# A nanobody against an enterococcal ribonuclease P protein

The starting design was a nanobody modelled with all three binding loops against its target, the protein component of ribonuclease P from Enterococcaceae. Structures and binding effects here were computed rather than measured, so they may be mistaken.

Target: MKKAYRIKKEKEFQQIIENKQSFANRNFIVYVYESPENTHFRVGLSVGKKVGNAVTRNYVKRLIRTSLYDMKGMIQPNYNIVLIARPQVINLSLEEVKKNIVHVFKLANLMK

Starting nanobody: EVQLVESGGGLVQAGGSLRLSCVASGINLDFYFAAWYRQPPGNERDWVATILDERTFYADSVKGRFTVSRDNAKNTLYLQMNSLEPEDTATYYCWDELERIWGQGTLVTVSS

Co-folded model of the target and the binder:
Amino acid sequence: MKKAYRIKKEKEFQQIIENKQSFANRNFIVYVYESPENTHFRVGLSVGKKVGNAVTRNYVKRLIRTSLYDMKGMIQPNYNIVLIARPQVINLSLEEVKKNIVHVFKLANLMK
Amino acid sequence: EVQLVESGGGLVQAGGSLRLSCVASGINLDFYFAAWYRQPPGNERDWVATILDERTFYADSVKGRFTVSRDNAKNTLYLQMNSLEPEDTATYYCWDELERIWGQGTLVTVSS
């Protein structure tokens, strides 16, 4: 997933979290913020210490980024998103991660 | 079973300070993604502050006066409230976003 899709600035995280529009399933929480000027969605990832050590957290982030890359054409472009992994995510395969992201994105009306 | 218990509320004069605590039982709750809310008498529950990893977020009405923090060794979330005003009078609740549980609340009364 390209760096242009990433949210890194604290002000952007602040806007998204403070919007308080969130959706969840067993494995993920997603916060959404409509950004009409976007040409593609932007996403910040958050993976907590209960998921594991730094190596494990980076592995989980990679699974999520691979999943988002594979489905990027199916995601509504006019949103900035914070996607938060719940601890249970460590037990998921790549296919299961994709399935759970699609599910929570459908709840959030993020799928085209 | 995870439970959240708030404490540290009480009666304080305007301009004063209080520190609220929220202690988790059930072990391994590090308050990675957690928040404080407050419910003024006769009103809906309002967001006050959020912690997500190392990031903190505040409602405009409390910025510069309130600080959210955590101590993982004590399994405790804190809210330091300075320069209190009568409009800060409310029952304060902690909320864990990952476990999606509320505390029972602690009453803060600010007199003029």
């Amino acid at each position: 997933m390209k760096k242009a899709y990433r949210i890194k600035k604290e002000k952007e995280f602040q806007q998204i979290i403070e919007n308080k529009q969130s959706f969840a399933n067993r494995n993920f929480i997603v916060y959404v913020y409509e950004s009409p000027e976007n040409t593609h969605f932007r996403v910040g990832l958050s993976v907590g210490k209960k998921v594991g050590n730094a190596v494990t957290r980076n592995y989980v982030k990679r699974l999520i980024r691979t999943s988002l890359y594979d489905m990027k054409g199916m995601i509504q472009p006019n949103y900035n998103i914070v996607l938060i992994a719940r601890p249970q995510v460590i037990n998921l395969s790549l296919e299961e991660v994709k399935k759970n992201i699609v599910h929570v994105f459908k709840l959030a009306n993020l799928m085209k | 079973e995870v439970q959240l218990v708030e404490s540290g509320g009480g009666l304080v004069q305007a301009g004063g300070s209080l520190r609220l605590s929220c202690v988790a039982s059930g072990i391994n709750l590090d308050f990675y993604f957690a928040a404080w809310y407050r419910q003024p008498p006769g009103n809906e529950r309002d967001w006050v502050a959020t912690i997500l990893d190392e990031r903190t977020f505040y409602a405009d009405s409390v910025k510069g006066r309130f600080t959210v923090s955590r101590d993982n060794a004590k399994n405790t979330l804190y809210l330091q409230m300075n320069s209190l005003e009568p409009e800060d009078t409310a029952t304060y609740y902690c909320w864990d976003e990952l476990e999606r549980i509320w505390g029972q609340g602690t009453l803060v009364t600010v007199s003029s």

Numbering runs sequentially along each chain, not by an antibody scheme. In CDR1, binder Tyr32 hydrogen-bonded to target Ser46 and lay along Val47 and Gly48, while binder Phe33 rested on target Tyr31 and Ile84. In CDR2, binder Arg55 and Phe57 met the target helix spanning Glu10 to Ile17. In CDR3, binder Glu97 and Leu98 hydrogen-bonded to target Tyr31 and Arg86, respectively.

Each design made one substitution in the nanobody and was compared with the reference, the best design up to that point.

## Leucine 52 to alanine

Changing leucine 52 to alanine in CDR2 reduced predicted binding. The leucine had only grazed target Ile17 and Ser46, yet with alanine the complex could not be placed reliably. Such light contacts hardly explained the loss, though leucine may have filled space that a methyl group could not.

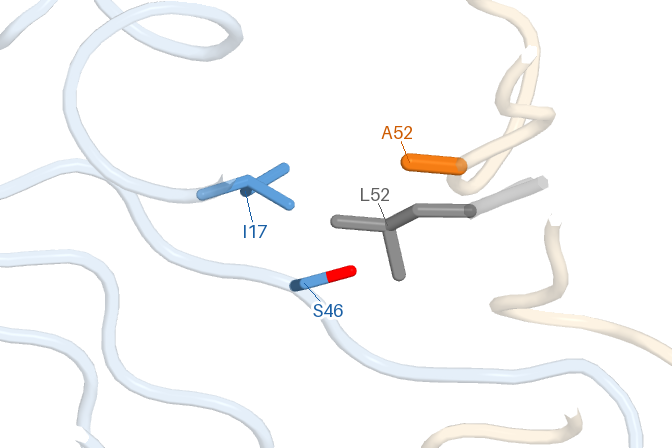
Leucine 52 to alanine near target Ile17 and Ser46, with the old side chain gray, the new one orange and target residues blue. Each close-up shows one of several predicted models, with close polar atoms joined by dashes; a bond that most other predictions lack is treated as absent in the text.

## Leucine 98 to methionine

The calculation strongly favored leucine 98 to methionine, in CDR3. Methionine kept the backbone hydrogen bond to target Arg86 and added packing against Ile84 and Arg86, probably through its longer, flexible, nonpolar chain. Elsewhere, binder Phe33 reached target Ile17, and target Lys49 gained contact with binder Tyr32 and a salt bridge to binder Asp53. This design became the reference.

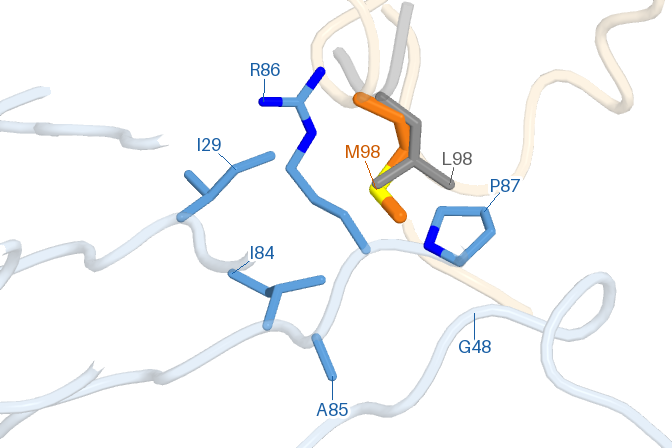
Leucine 98 to methionine, with target Ile29, Ile84 and Arg86.

## Glutamate 99 to asparagine

With glutamate 99 to asparagine, next door, predicted binding was sharply reduced. Glutamate had merely brushed target Arg86, and asparagine made no lasting contact. Binder Tyr32 and Asp53 also lost target Lys49. A negative charge may have helped near this basic surface even without a close partner.

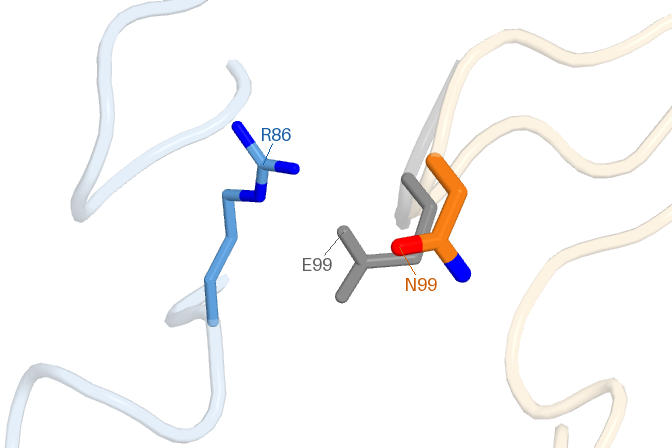
Glutamate 99 to asparagine beside target Arg86.

## Tyrosine 32 to tryptophan

Tyrosine 32 to tryptophan, in CDR1, was computed to be highly unfavorable. Tyrosine had hydrogen-bonded to target Ser46 and the Val47 backbone while lying along Val47 to Lys49. Tryptophan touched Gly48 and Ile84 but made neither bond, suggesting that ring size and the hydroxyl mattered. The binder's Asp53 salt bridge and Met98 contact with target Ile84 also disappeared.

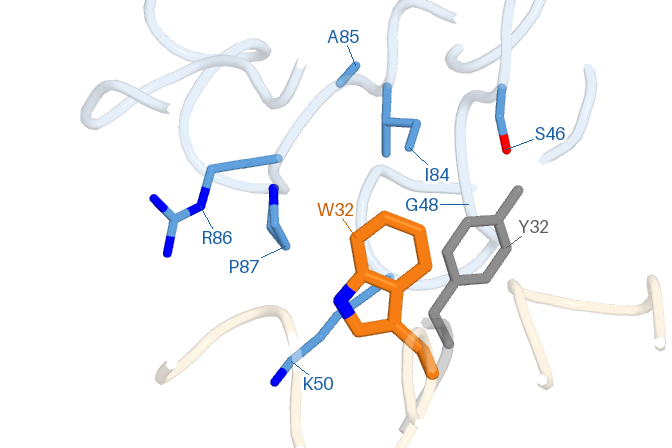
Tyrosine 32 to tryptophan among target Ser46, Gly48 and Ile84.

## Leucine 29 to serine

Predicted binding improved with leucine 29 to serine, also in CDR1. Both residues only skimmed target Lys50, and binder Phe33 lost its contact with target Ile17, so the contacts did not account for the gain. Serine joined Met98 in the reference.

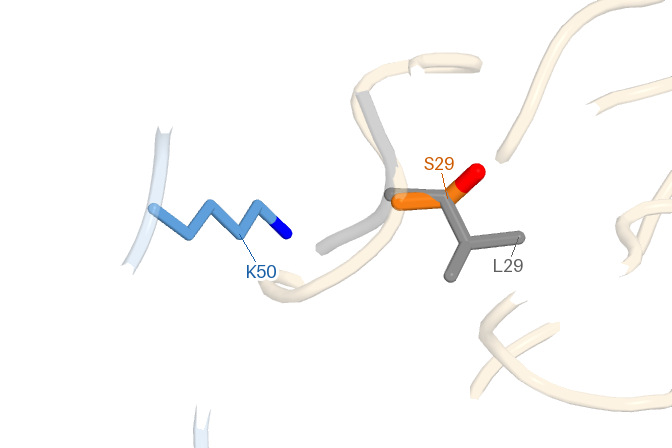
Leucine 29 to serine near target Lys50.

## Methionine 98 to tryptophan

Methionine 98 to tryptophan was heavily disfavored by the calculation. Methionine had nestled against target Ile84 and Arg86, whereas tryptophan gave no dependable binding arrangement. A broad, rigid ring was probably too much for this space.

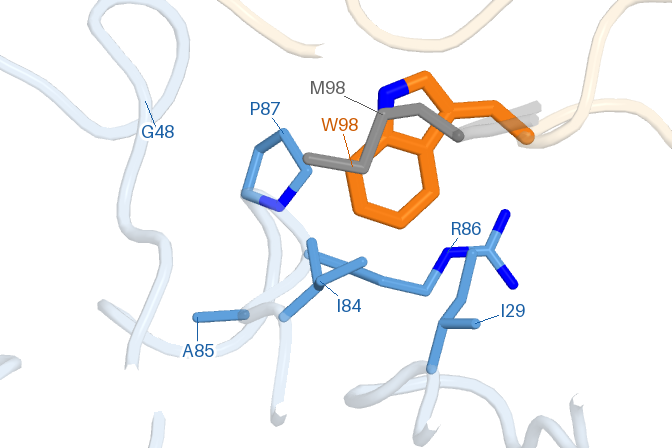
Methionine 98 to tryptophan, with target Ile29, Ile84 and Arg86.

## Tyrosine 58 to asparagine

For tyrosine 58 to asparagine, in CDR2, predicted binding was essentially unchanged. Either side chain made only glancing contact with target Glu18, so the ring appeared to contribute little. The reference kept tyrosine.

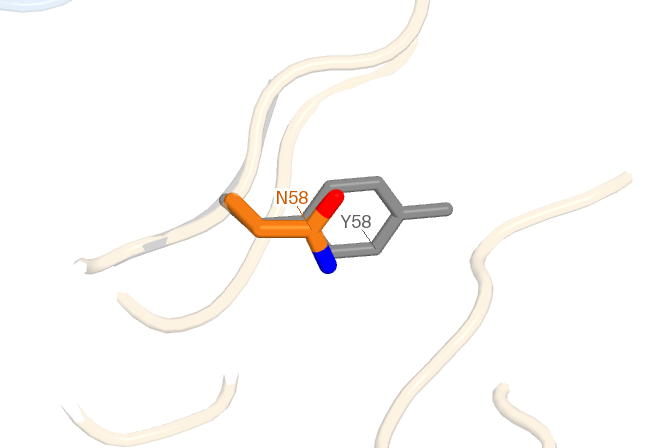
Tyrosine 58 to asparagine, with no target residue close enough to draw.

## Tyrosine 32 to threonine

Changing tyrosine 32 to threonine greatly reduced predicted binding. Tyrosine's contacts along target Ser46 to Lys49 gave way to an uncertain placement of the nanobody. Threonine also has a hydroxyl, but presumably lacked the reach and flat surface to use it here.

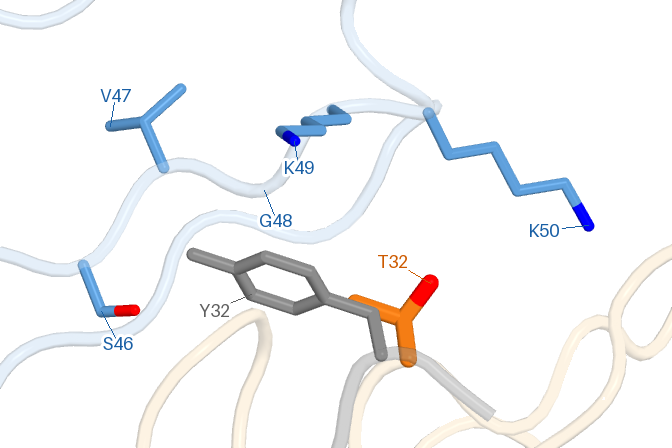
Tyrosine 32 to threonine beside target Ser46 through Lys50.

## Methionine 98 to glutamine

The calculation strongly disfavored methionine 98 to glutamine. The backbone hydrogen bond to target Arg86 survived, but the packing against Ile84 and Arg86 did not. Binder Glu99 gained a salt bridge to target Lys50, while binder Tyr32 and Asp53 lost target Lys49. Since glutamine is about as long as methionine, the site seemed to need nonpolar character as well as reach.

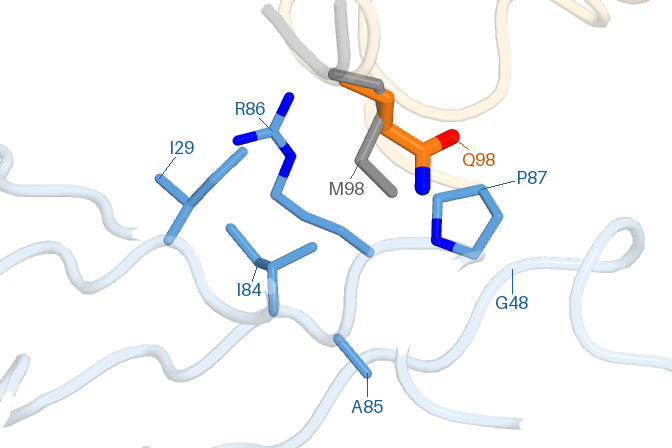
Methionine 98 to glutamine, with target Ile29, Ile84 and Arg86.

## Phenylalanine 33 to leucine

Phenylalanine 33 to leucine, in CDR1, was computed to be favorable. The ring had touched target Ile29, Tyr31 and Ile84, and leucine kept only Ile29. However, binder Leu52 now reached target Ile84, binder Glu97 hydrogen-bonded to target Ser22, and binder Lys63 formed a salt bridge with target Glu18. The smaller side chain may have let its neighbors settle closer. This design became the reference.

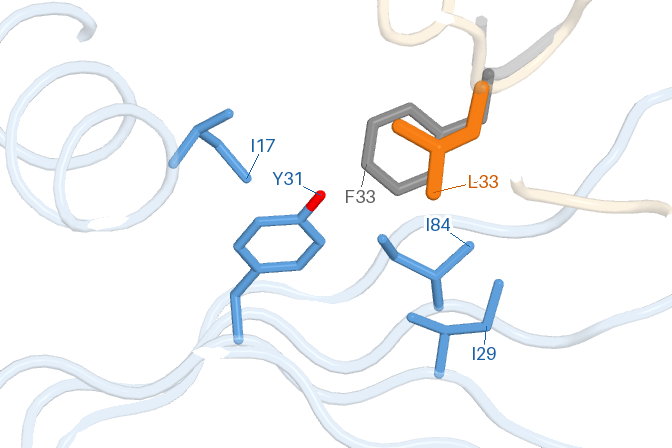
Phenylalanine 33 to leucine among target Ile17, Ile29, Tyr31 and Ile84.

## Aspartate 30 to tyrosine

Predicted binding was much reduced by aspartate 30 to tyrosine, in CDR1. Both side chains lay against target Lys50, but binder Tyr32 lost its hydrogen bond to target Val47 and its packing with Val47 and Lys49. Added bulk, or the loss of negative charge near the lysines, may have shifted the loop.

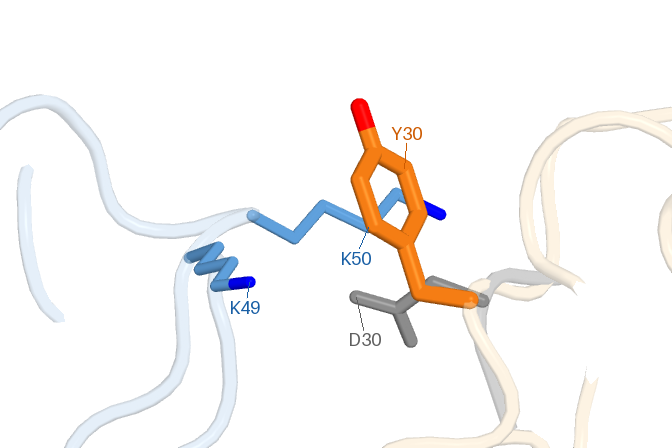
Aspartate 30 to tyrosine beside target Lys49 and Lys50.

## Leucine 52 to valine

Leucine 52 to valine was computed to be very unfavorable. Leucine now spanned target Ile17 and Ile84, whereas valine reached only Ile84. Binder Leu33 gained target Tyr31, but binder Tyr32 lost target Val47 and Lys49. Together with the alanine result, this suggested that leucine's length was needed.

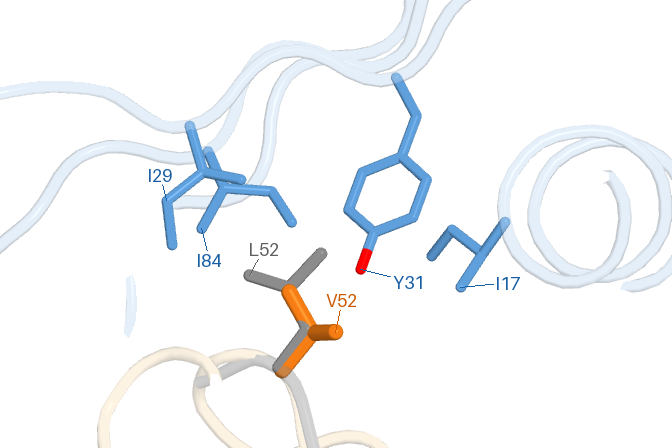
Leucine 52 to valine, with the old binder laid onto the new pose, among target Ile17, Ile29, Tyr31 and Ile84.

## Asparagine 28 to glutamate

Asparagine 28 to glutamate, in CDR1, was roughly neutral in the calculation. The hydrogen bond to target Lys50 persisted, as might be expected of one made through the binder's backbone. Binder Arg70 no longer sat near the like-charged target Lys49, but without evident benefit. Asparagine stayed.

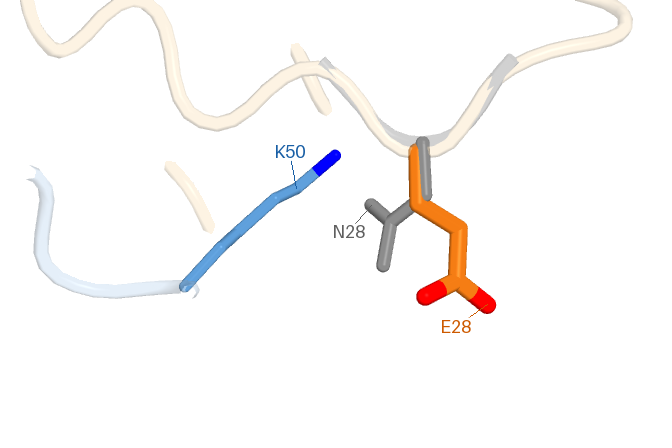
Asparagine 28 to glutamate near target Lys50.

## Tyrosine 58 to aspartate

Changing tyrosine 58 to aspartate left predicted binding about the same. Where tyrosine had grazed target Glu18, aspartate brought a like charge nearby, apparently at little cost at this peripheral position. The reference stood.

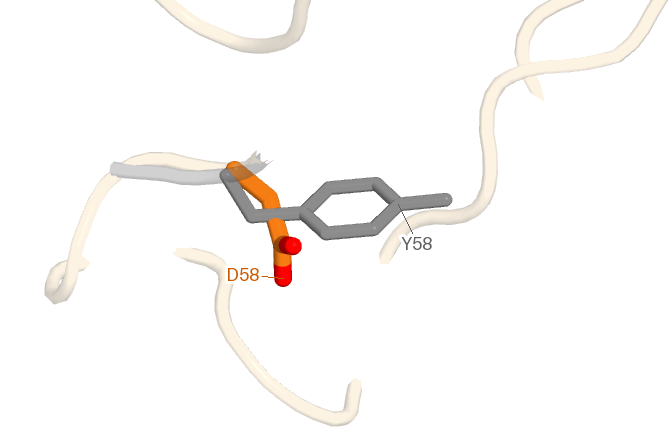
Tyrosine 58 to aspartate, with no target residue near enough to show.

## Aspartate 30 to tryptophan

The calculation came out strongly against aspartate 30 to tryptophan. Aspartate had touched target Lys50, and tryptophan covered Lys49 too, but binder Tyr32 again lost target Val47 and Lys49. As with tyrosine here, a large uncharged ring seemed to disturb a more valuable neighbor.

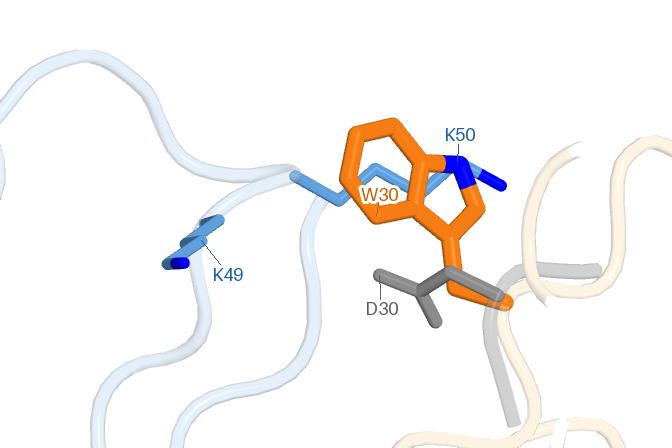
Aspartate 30 to tryptophan beside target Lys49 and Lys50.

## Arginine 100 to serine

With arginine 100 to serine, in CDR3, predicted binding showed little change. Arginine had leaned against target Ala24 and Arg86, while serine hydrogen-bonded to Arg86, perhaps an even trade. Arginine was retained.

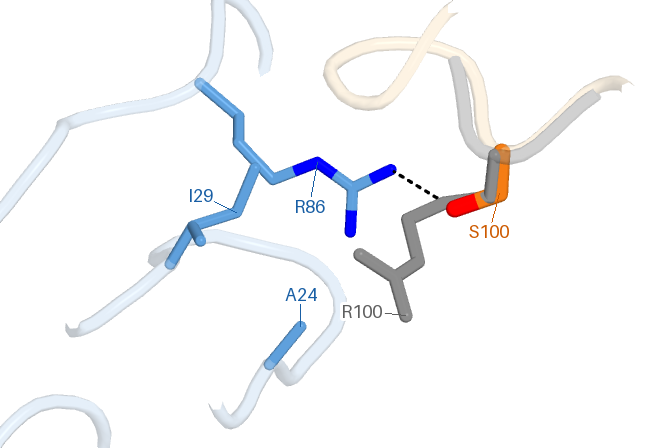
Arginine 100 to serine, with target Ala24, Ile29 and Arg86.

## The final design and what the target wants

The best design combined leucine 98 to methionine, leucine 29 to serine and phenylalanine 33 to leucine. Its predicted binding was greatly improved over the start, and its interface was modelled with confidence.

Final nanobody: EVQLVESGGGLVQAGGSLRLSCVASGINSDFYLAAWYRQPPGNERDWVATILDERTFYADSVKGRFTVSRDNAKNTLYLQMNSLEPEDTATYYCWDEMERIWGQGTLVTVSS

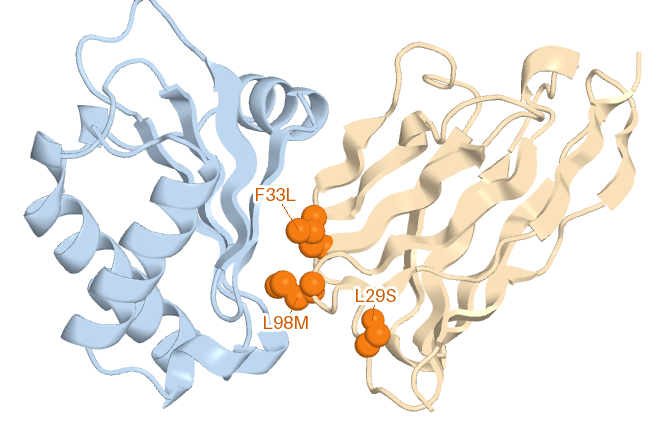
The whole final complex, with the target pale blue, the binder pale orange and side chains that differ from the start as orange spheres.

The predictions favored binder Tyr32 along target Ser46 to Lys49, offering both a ring and hydrogen bonds. Around target Ile17, Ile29 and Ile84, they favored well-fitted, nonaromatic hydrophobic side chains: leucine at binder positions 33 and 52, and slender methionine at 98. Near target Lys49, Lys50 and Arg86, they favored keeping the binder's acidic Asp30 and Glu99. Binder Asp53 and Glu54 also paired with target Lys49, and binder Arg55 and Phe57 met the helix, though these were never varied. Serine was preferred to leucine at binder position 29 for unclear reasons, while 28, 58 and 100 tolerated the substitutions tried.

The calculation disfavored shortening binder residue 52, placing large rings at 30 or 98, making 98 polar, and replacing Tyr32 with tryptophan or threonine. Above all, it disfavored substitutions that loosened Tyr32's hold on the target, even when they gained a contact elsewhere.